Designing a minibinder against a sigma-70 region 2 domain protein

An arginine stood out in the target site, where the starting binder met it with a methionine, a glutamate and an arginine of its own. The target was an RNA polymerase sigma-70 region 2 domain-containing protein from Mycoplasmatota, possibly a single domain of it, and the binder was a three-helix miniprotein of 68 residues.

Target sequence: MDFRNYNDYEIIDFIKQGNEEALQLMIDKYRYLIAKKIASFNLTEEFDDFFQEGLLVLYRSVLKFDDSRVKTFTRYFEMNLEHHLISAIRKKTRKLKFNIERLPMLYGDAICESRSEYYSEDEIRAVIHVLSELEKRIFDRRFIQNHDVKEIAEIEAIDVKTVYNAIERIRKKIKLHLDT

Starting binder: MSRQDQVLQAAMTFLNIYRLLFPGDDEDAMTEEQREEEARVLRGAIKAASEGPEALRAYAREQLAKYQ

This is the structural model for those sequences.
């Protein structure tokens, strides 16, 4: 079938009807964008795996896209792909074993040598001191180790609601301390 | 740990701190605008971390200055 006279929305409709040639055309159109995003998120060591995942995201985006959306299909797919890759990075980084007392070291030792930035490090370190022991563990698991709330509740043997409440207290304490 | 993993870890740690300090709901409740901002910040942090610790520190300072 010749697709030269069809716009993206018409090609998407053909794909939804099971047209494999239309799907291949869409893959060919977006393969560079997929590769570019993999590189921009520094995932090139697993390029083939992430490229295949990107193709799956493309296909799911085609199936869910409708012309009532404000954004173009390209922008819609790009956002879905970025969200997928960020989620993958979160999974890759979950294995880092930090505790909350290491937060100033990571922020300062790994990324800050300037005297103008050590002030911000001192404020963050001081904020950690106002957290309860439970809040410190939840902060570490949620924001340093990247566990989701359900995983934290399981690990800590507490209710999901208790984890949410602790996260909200952490957020409030952090914002209050930094606003003073 | 590979250089790629070190870069990703440093960038993701900064993103988590950034989200804690700026207006944001939990991950599941983010608007499209907040998701776009998250992606922008993470891409910038990855690029800076790839260039080295001084570049990431400068990027972090620039982004955190917007909080004040």
């Amino acid at each position: 079938m010749d697709f030269r006279n069809y716009n993206d929305y018409e090609i998407i409709d053909f794909i939804k009807q099971g047209n494999e040639e239309a799907l291949q055309l869409m893959i060919d159109k977006y393969r560079y964008l997929i590769a570019k995003k993999i590189a921009s998120f520094n995932l090139t060591e697993e390029f083939d795996d992430f490229f295949q995942e990107g193709l799956l995201v493309l296909y799911r985006s085609v199936l869910k896209f409708d012309d009532s959306r404000v954004k173009t299909f390209t922008r819609y797919f790009e956002m879905n792909l970025e969200h997928h890759l960020i989620s993958a990075i979160r999974k890759k980084t979950r294995k880092l074993k930090f505790n909350i007392e290491r937060l100033p070291m990571l922020y300062g030792d790994a990324i800050c040598e300037s005297r103008s930035e050590y002030y911000s490090e001192d404020e963050i370190r001081a904020v950690i001191h106002v957290l309860s022991e439970l809040e410190k563990r939840i902060f570490d698991r949620r924001f340093i180790q990247n566990h989701d709330v359900k995983e934290i509740a399981e690990i800590e043997a507490i209710d999901v609601k208790t984890v949410y409440n602790a996260i909200e207290r952490i957020r409030k304490k952090i914002k209050l301390h930094l606003d003073t | 740990m590979s250089r790629q993993d070190q870069v990703l870890q440093a960038a993701m740690t900064f993103l988590n701190i950034y989200r804690l300090l700026f207006p944001g709901d939990d991950e599941d409740a983010m608007t499209e605008e907040q998701r776009e901002e998250e992606a922008r910040v993470l891409r910038g942090a990855i690029k800076a971390a790839s260039e080295g610790p001084e570049a990431l520190r400068a990027y972090a300072r620039e982004q955190l200055a917007k909080y004040q």

All structures were generated computationally, and all effects on binding were predicted from them rather than measured. Each candidate was made from and compared with the reference, meaning the best design up to that point.

Candidate 1. Once the binder acquired L15F, the complex was predicted to be far less stable. Leu15, in binder helix 1, had only grazed the target's Arg90, and the phenylalanine form could not be placed reliably. The larger, rigid ring may not have fitted, but so faint a contact did not explain the loss. The starting design remained the reference.

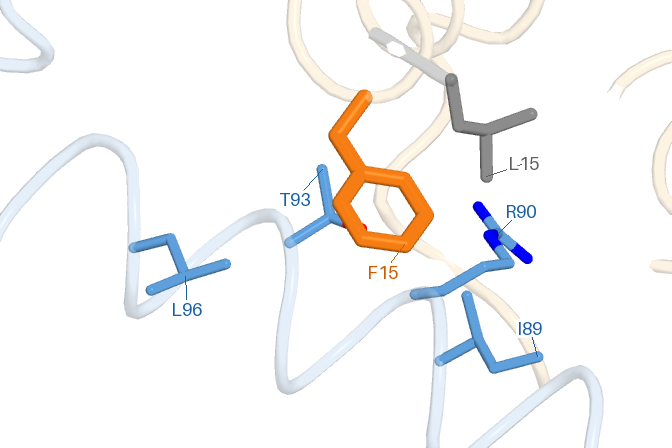
L15F near target Ile89, Arg90, Thr93 and Leu96, with the old side chain in gray, the new one in orange and target residues in blue. Only one of the repeated predictions is pictured each time, with dashes for its possible hydrogen bonds; the text follows the consensus of the predictions, so the two can differ.

Candidate 2. Against the target, the form with Q4I and L64W was predicted to perform worse than the reference, and it was dropped. Gln4, in binder helix 1, had hydrogen-bonded to the target's Glu46 and to the backbone of Thr44 and Glu45, whereas Leu64, in binder helix 3, had no lasting target contact. An isoleucine side chain cannot form such bonds, but with paired mutations and no dependable model of the complex, the cause stayed open.

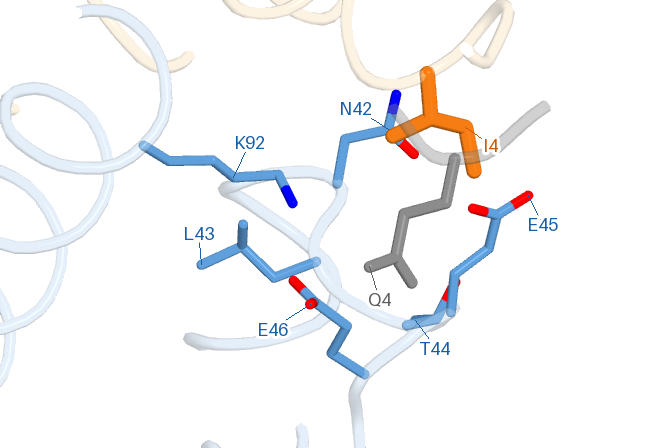
Q4I beside the target stretch from Asn42 to Glu46, with Lys92.

Candidate 3. Where A39Y was made, predicted affinity dropped steeply, so alanine stayed. Ala39, in binder helix 2, had lain just within reach of the target's Phe41, Glu82 and Ile86. No convincing bound arrangement emerged with tyrosine, probably because the space was too tight for an aromatic ring.

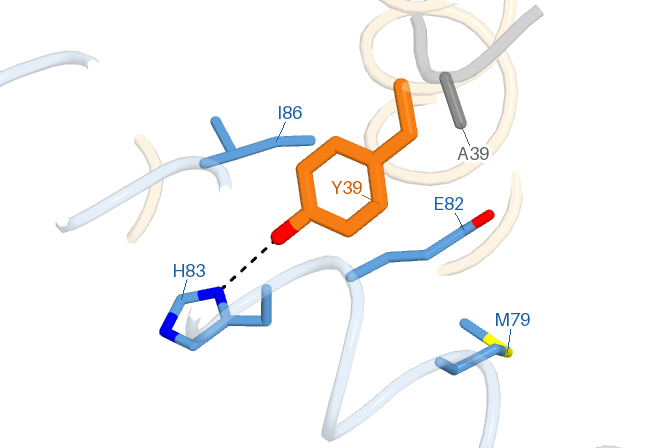
A39Y with target Met79, Glu82, His83 and Ile86.

Candidate 4. With E54T, the computed affinity stayed about where it was. Neither glutamate nor threonine at this position in binder helix 3 engaged the target consistently, which presumably made the lost charge unimportant. The mutation was not carried forward.

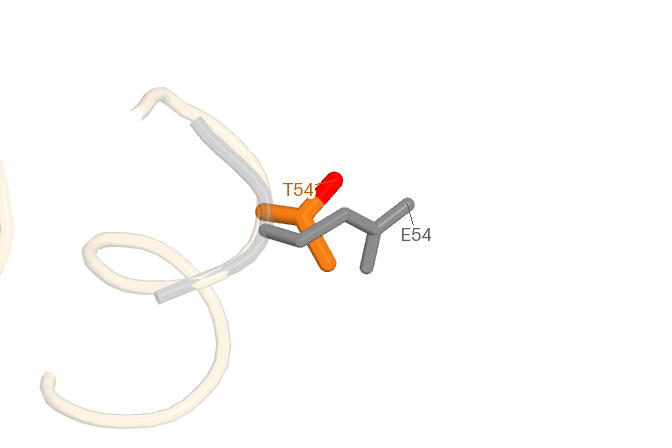
E54T, with the old binder laid onto the new pose and no target residue close enough to draw.

Candidate 5. When the binder acquired R43Q, the modelled complex became more stable, and this candidate became the reference. Arg43, in binder helix 2, had formed a salt bridge with the target's Glu82 but also sat near its positively charged Lys37. Glutamine still rested against target Phe41 and added a hydrogen bond to Ser40. Relief of charge repulsion, together with the new bond, plausibly outweighed the lost salt bridge.

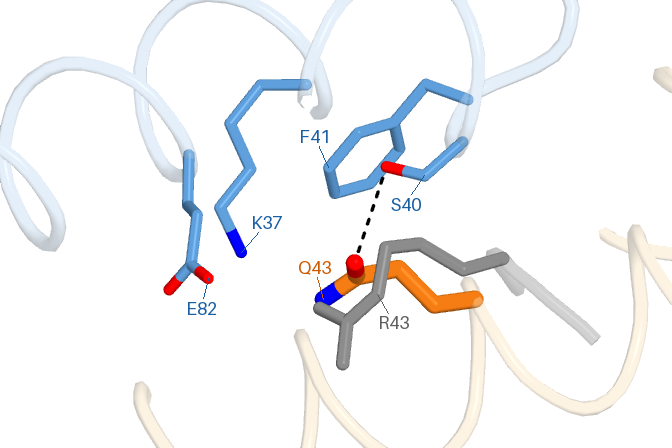
R43Q among target Lys37, Ser40, Phe41 and Glu82.

Candidate 6. The I46T form performed far worse than the reference in the predictions and was discarded. Ile46, in binder helix 2, had leaned on the target's Phe41 and Asn42, and with threonine the binder's placement became uncertain. Both side chains branch at the beta carbon, but threonine is smaller and polar, so it probably covered the aromatic ring poorly.

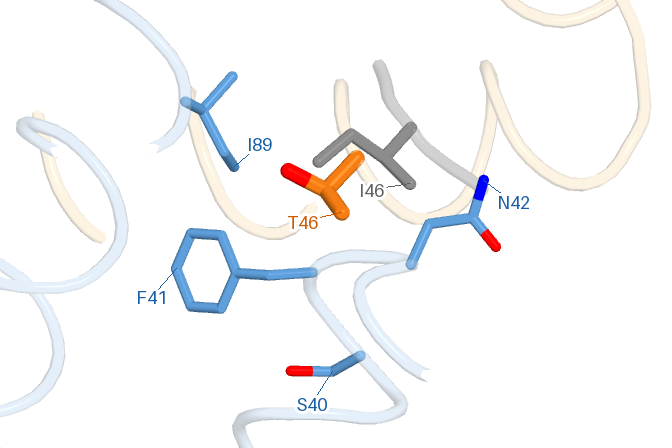
I46T laid onto the earlier design's pose, with target Ser40, Phe41, Asn42 and Ile89.

Candidate 7. Where T13I was made, predicted affinity climbed, and the mutation joined R43Q in the reference. Thr13, in binder helix 1, had touched the target's Tyr119, while isoleucine reached both Tyr119 and Ile144. A fully nonpolar side chain seemed to suit these hydrophobic neighbours. Elsewhere, binder Leu21 gained contact with target Ile174, and binder Glu27 lost its salt bridge to target Arg90.

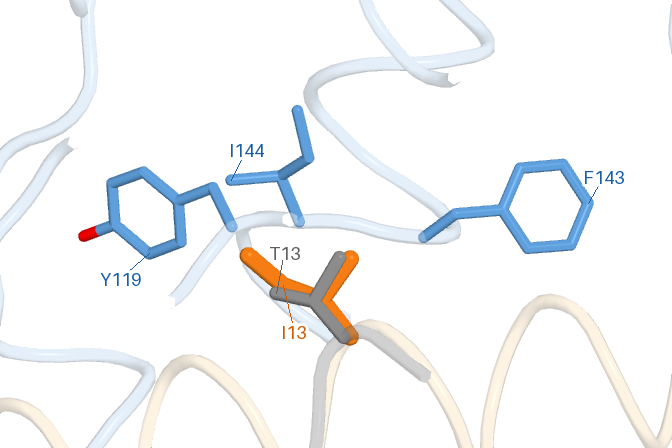
T13I beside target Tyr119, Phe143 and Ile144.

Candidate 8. With Q4M, the expected affinity fell, and glutamine was retained. Methionine still lay against the target's Asn42 and Glu45 but made none of glutamine's hydrogen bonds to that loop. The binder also shifted, bringing its Asp5 near the like-charged target Glu45 and breaking the salt bridge from its Glu32 to target Lys71. The amide may have helped hold helix 1 in position.

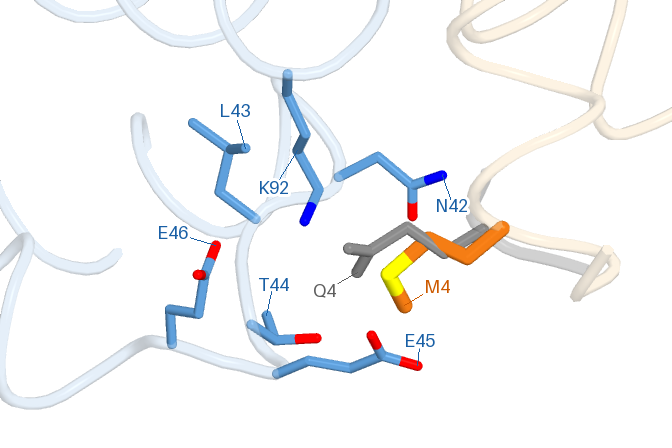
Q4M with target Asn42, Thr44, Glu45 and Glu46.

Candidate 9. Once the binder acquired R35M, the complex was predicted to be more stable, making this the new reference. Arginine and methionine at this position in binder helix 2 both packed against the target's His83, so the contacts gave no clear reason. Methionine perhaps offered that packing without the cost of partly burying a charge. Binder Met12 also gained contact with target Asn146, while binder Gln6 and Leu21 parted from target Tyr118 and Ile174, respectively.

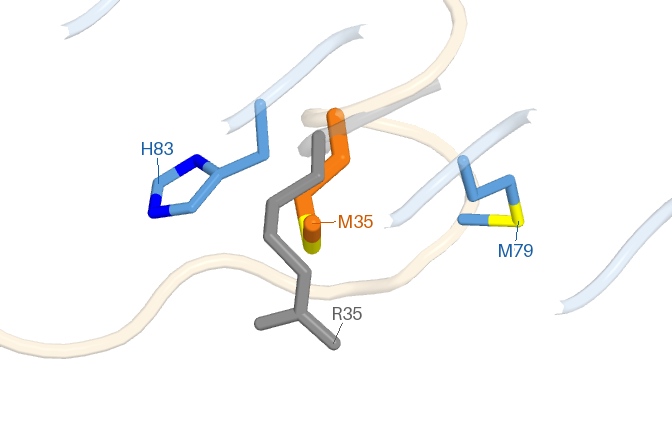
R35M next to target Met79 and His83.

Candidate 10. Against the target, the Q4Y form was computed to do worse than the reference and was set aside. Tyrosine kept the hydrogen bond to the target's Glu46 and added packing against Leu43 and Lys92. However, it lost the bond that glutamine, in this reference, made to the backbone of target Asn42. Together with the isoleucine and methionine candidates, this suggested that bonding to the loop backbone mattered more than bulk.

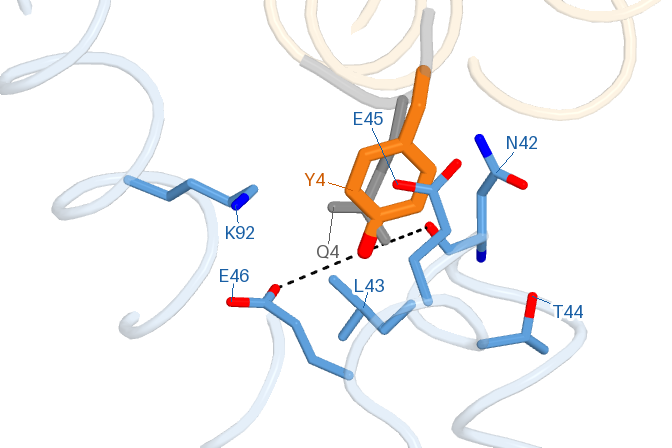
Q4Y with target Asn42, Leu43, Glu45, Glu46 and Lys92.

Candidate 11. Where A10G was made, modelled affinity declined, and the reference stood. Ala10, in binder helix 1, had nestled against the target's Tyr118 and hydrogen-bonded through its own backbone to Tyr119. Glycine merely brushed Tyr119, and binder Arg3 lost its links to target Glu117 and Tyr118. Removing the methyl group probably cost packing, and glycine's flexibility may also have loosened the helix.

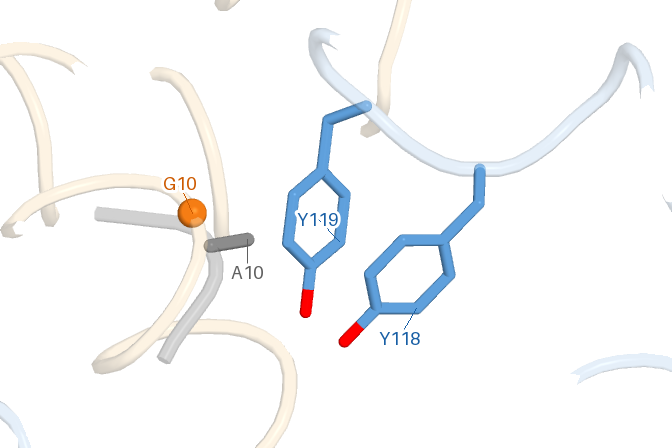
A10G facing target Tyr118 and Tyr119.

Candidate 12. With I13T and Q43R, both returns to starting residues, predicted affinity fell sharply, and neither was kept. Binder Thr13 no longer reached the target's Ile144. Binder Arg43 regained its salt bridge to target Glu82, but gave up hydrogen bonds to Lys37 and Ser40 and again put a positive charge beside that lysine. Given candidates 5 and 7, both reversals probably contributed.

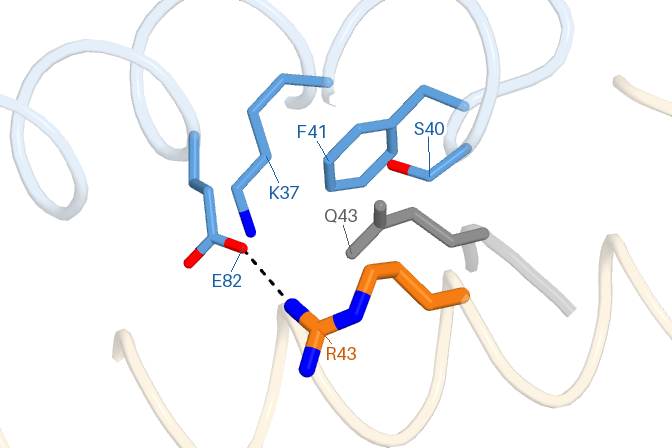
Q43R among target Lys37, Ser40, Phe41 and Glu82.

Candidate 13. When the binder acquired L42E, the complex was expected to be much less stable, so leucine stayed. Leu42, in binder helix 2, had covered the target's Phe41 and Ile86, and the glutamate form yielded no trustworthy binding geometry. A carboxylate pressed onto this nonpolar patch would probably have lost its surrounding water with little compensation.

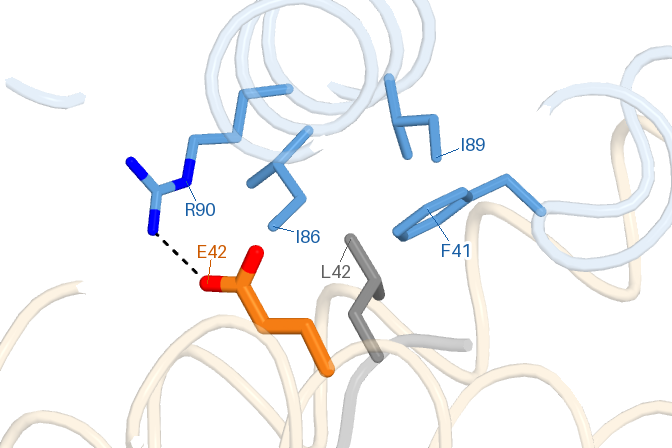
L42E with target Phe41, Ile86, Ile89 and Arg90.

Candidate 14. The form with P23F and E27D was predicted to outperform the reference and replaced it. In binder helix 1, Pro23 had only skimmed the target's Arg171, and phenylalanine found no steady partner. In the binder loop, Glu27 had rested on target Tyr164, whereas the shorter aspartate formed a salt bridge with target Arg142 and a hydrogen bond to the backbone of Val149. Farther away, binder Met1 gained packing on target Phe98 and Leu106, while binder Asp5 and Leu8 lost hold of target Lys92. The aspartate offered the more visible explanation, but neither mutation was tried alone.

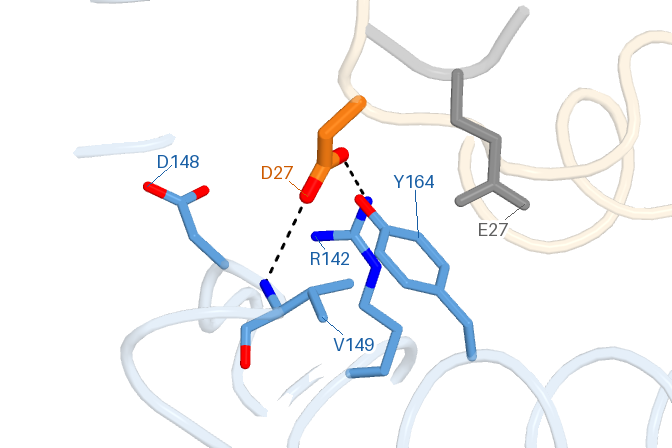
E27D near target Arg142, Asp148, Val149 and Tyr164.

Candidate 15. Where V7A and N16M were made together in binder helix 1, computed affinity plunged, and both were discarded. Alanine lost valine's faint contacts with the target's Asn42 and Tyr118. Binder Asn16 had hydrogen-bonded to target Arg90, Asn146 and the backbone of Phe143, but methionine only packed against Arg90, Phe143 and Ile144, and the binder shifted. Loss of that polar network was a plausible cause, although it could not be separated from the effect of V7A.

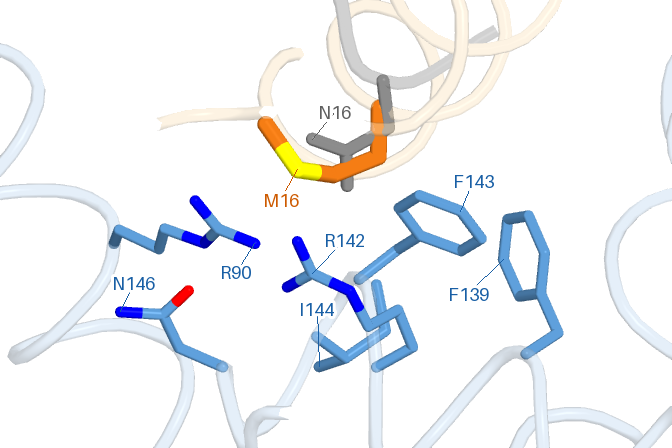
N16M with target Arg90, Phe143, Ile144 and Asn146.

Candidate 16. With I13T alone, predicted affinity fell, and isoleucine was retained. This time threonine kept contact with the target's Ile144 but lost Tyr119, and the backbone hydrogen bond from binder Ala10 to that tyrosine also disappeared. Across these comparisons threonine touched one neighbour or the other, so isoleucine's advantage appeared to lie in spanning both.

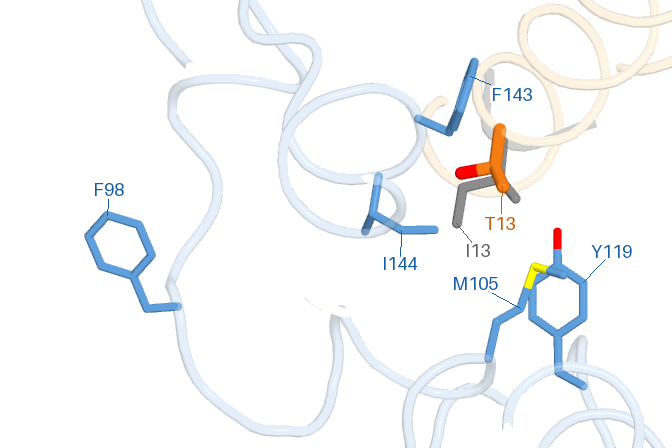
I13T with target Phe98, Met105, Tyr119, Phe143 and Ile144.

The best design overall was candidate 14, which carried T13I, P23F, E27D, R35M and R43Q. It was predicted to bind far better than the starting design, and its interface was modelled with confidence.

Final binder: MSRQDQVLQAAMIFLNIYRLLFFGDDDDAMTEEQMEEEARVLQGAIKAASEGPEALRAYAREQLAKYQ

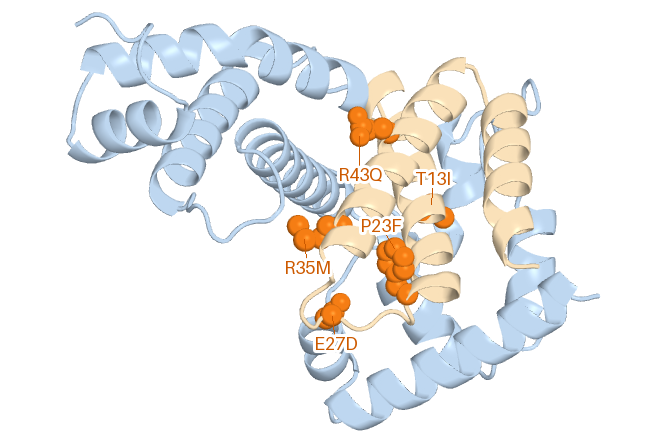
The whole final complex, with the target in pale blue, the binder in pale orange and side chains that differ from the start as orange spheres.

For this target, the predictions favored an interface carried mainly by binder helices 1 and 2. Nonpolar side chains suited binder Ile13 against target Tyr119 and Ile144, binder Met35 against target His83, and binder Leu42 and Ile46 around target Phe41. Alanine was preferred at binder positions 10 and 39. Neutral amides suited the polar sites: binder Gln4 at the target loop from Asn42 to Glu46, and binder Gln43 beside target Lys37 and Ser40. On the weaker evidence of paired mutations, the predictions also favored binder Asn16 near target Arg90, and binder Asp27, introduced with Phe23, near target Arg142. On the binder, they argued against aromatic rings at 15 and 39, glycine at 10, threonine at 13 and 46, a negative charge at 42, arginine at 35 and 43, and trading the hydrogen bonds of Gln4 for nonpolar bulk.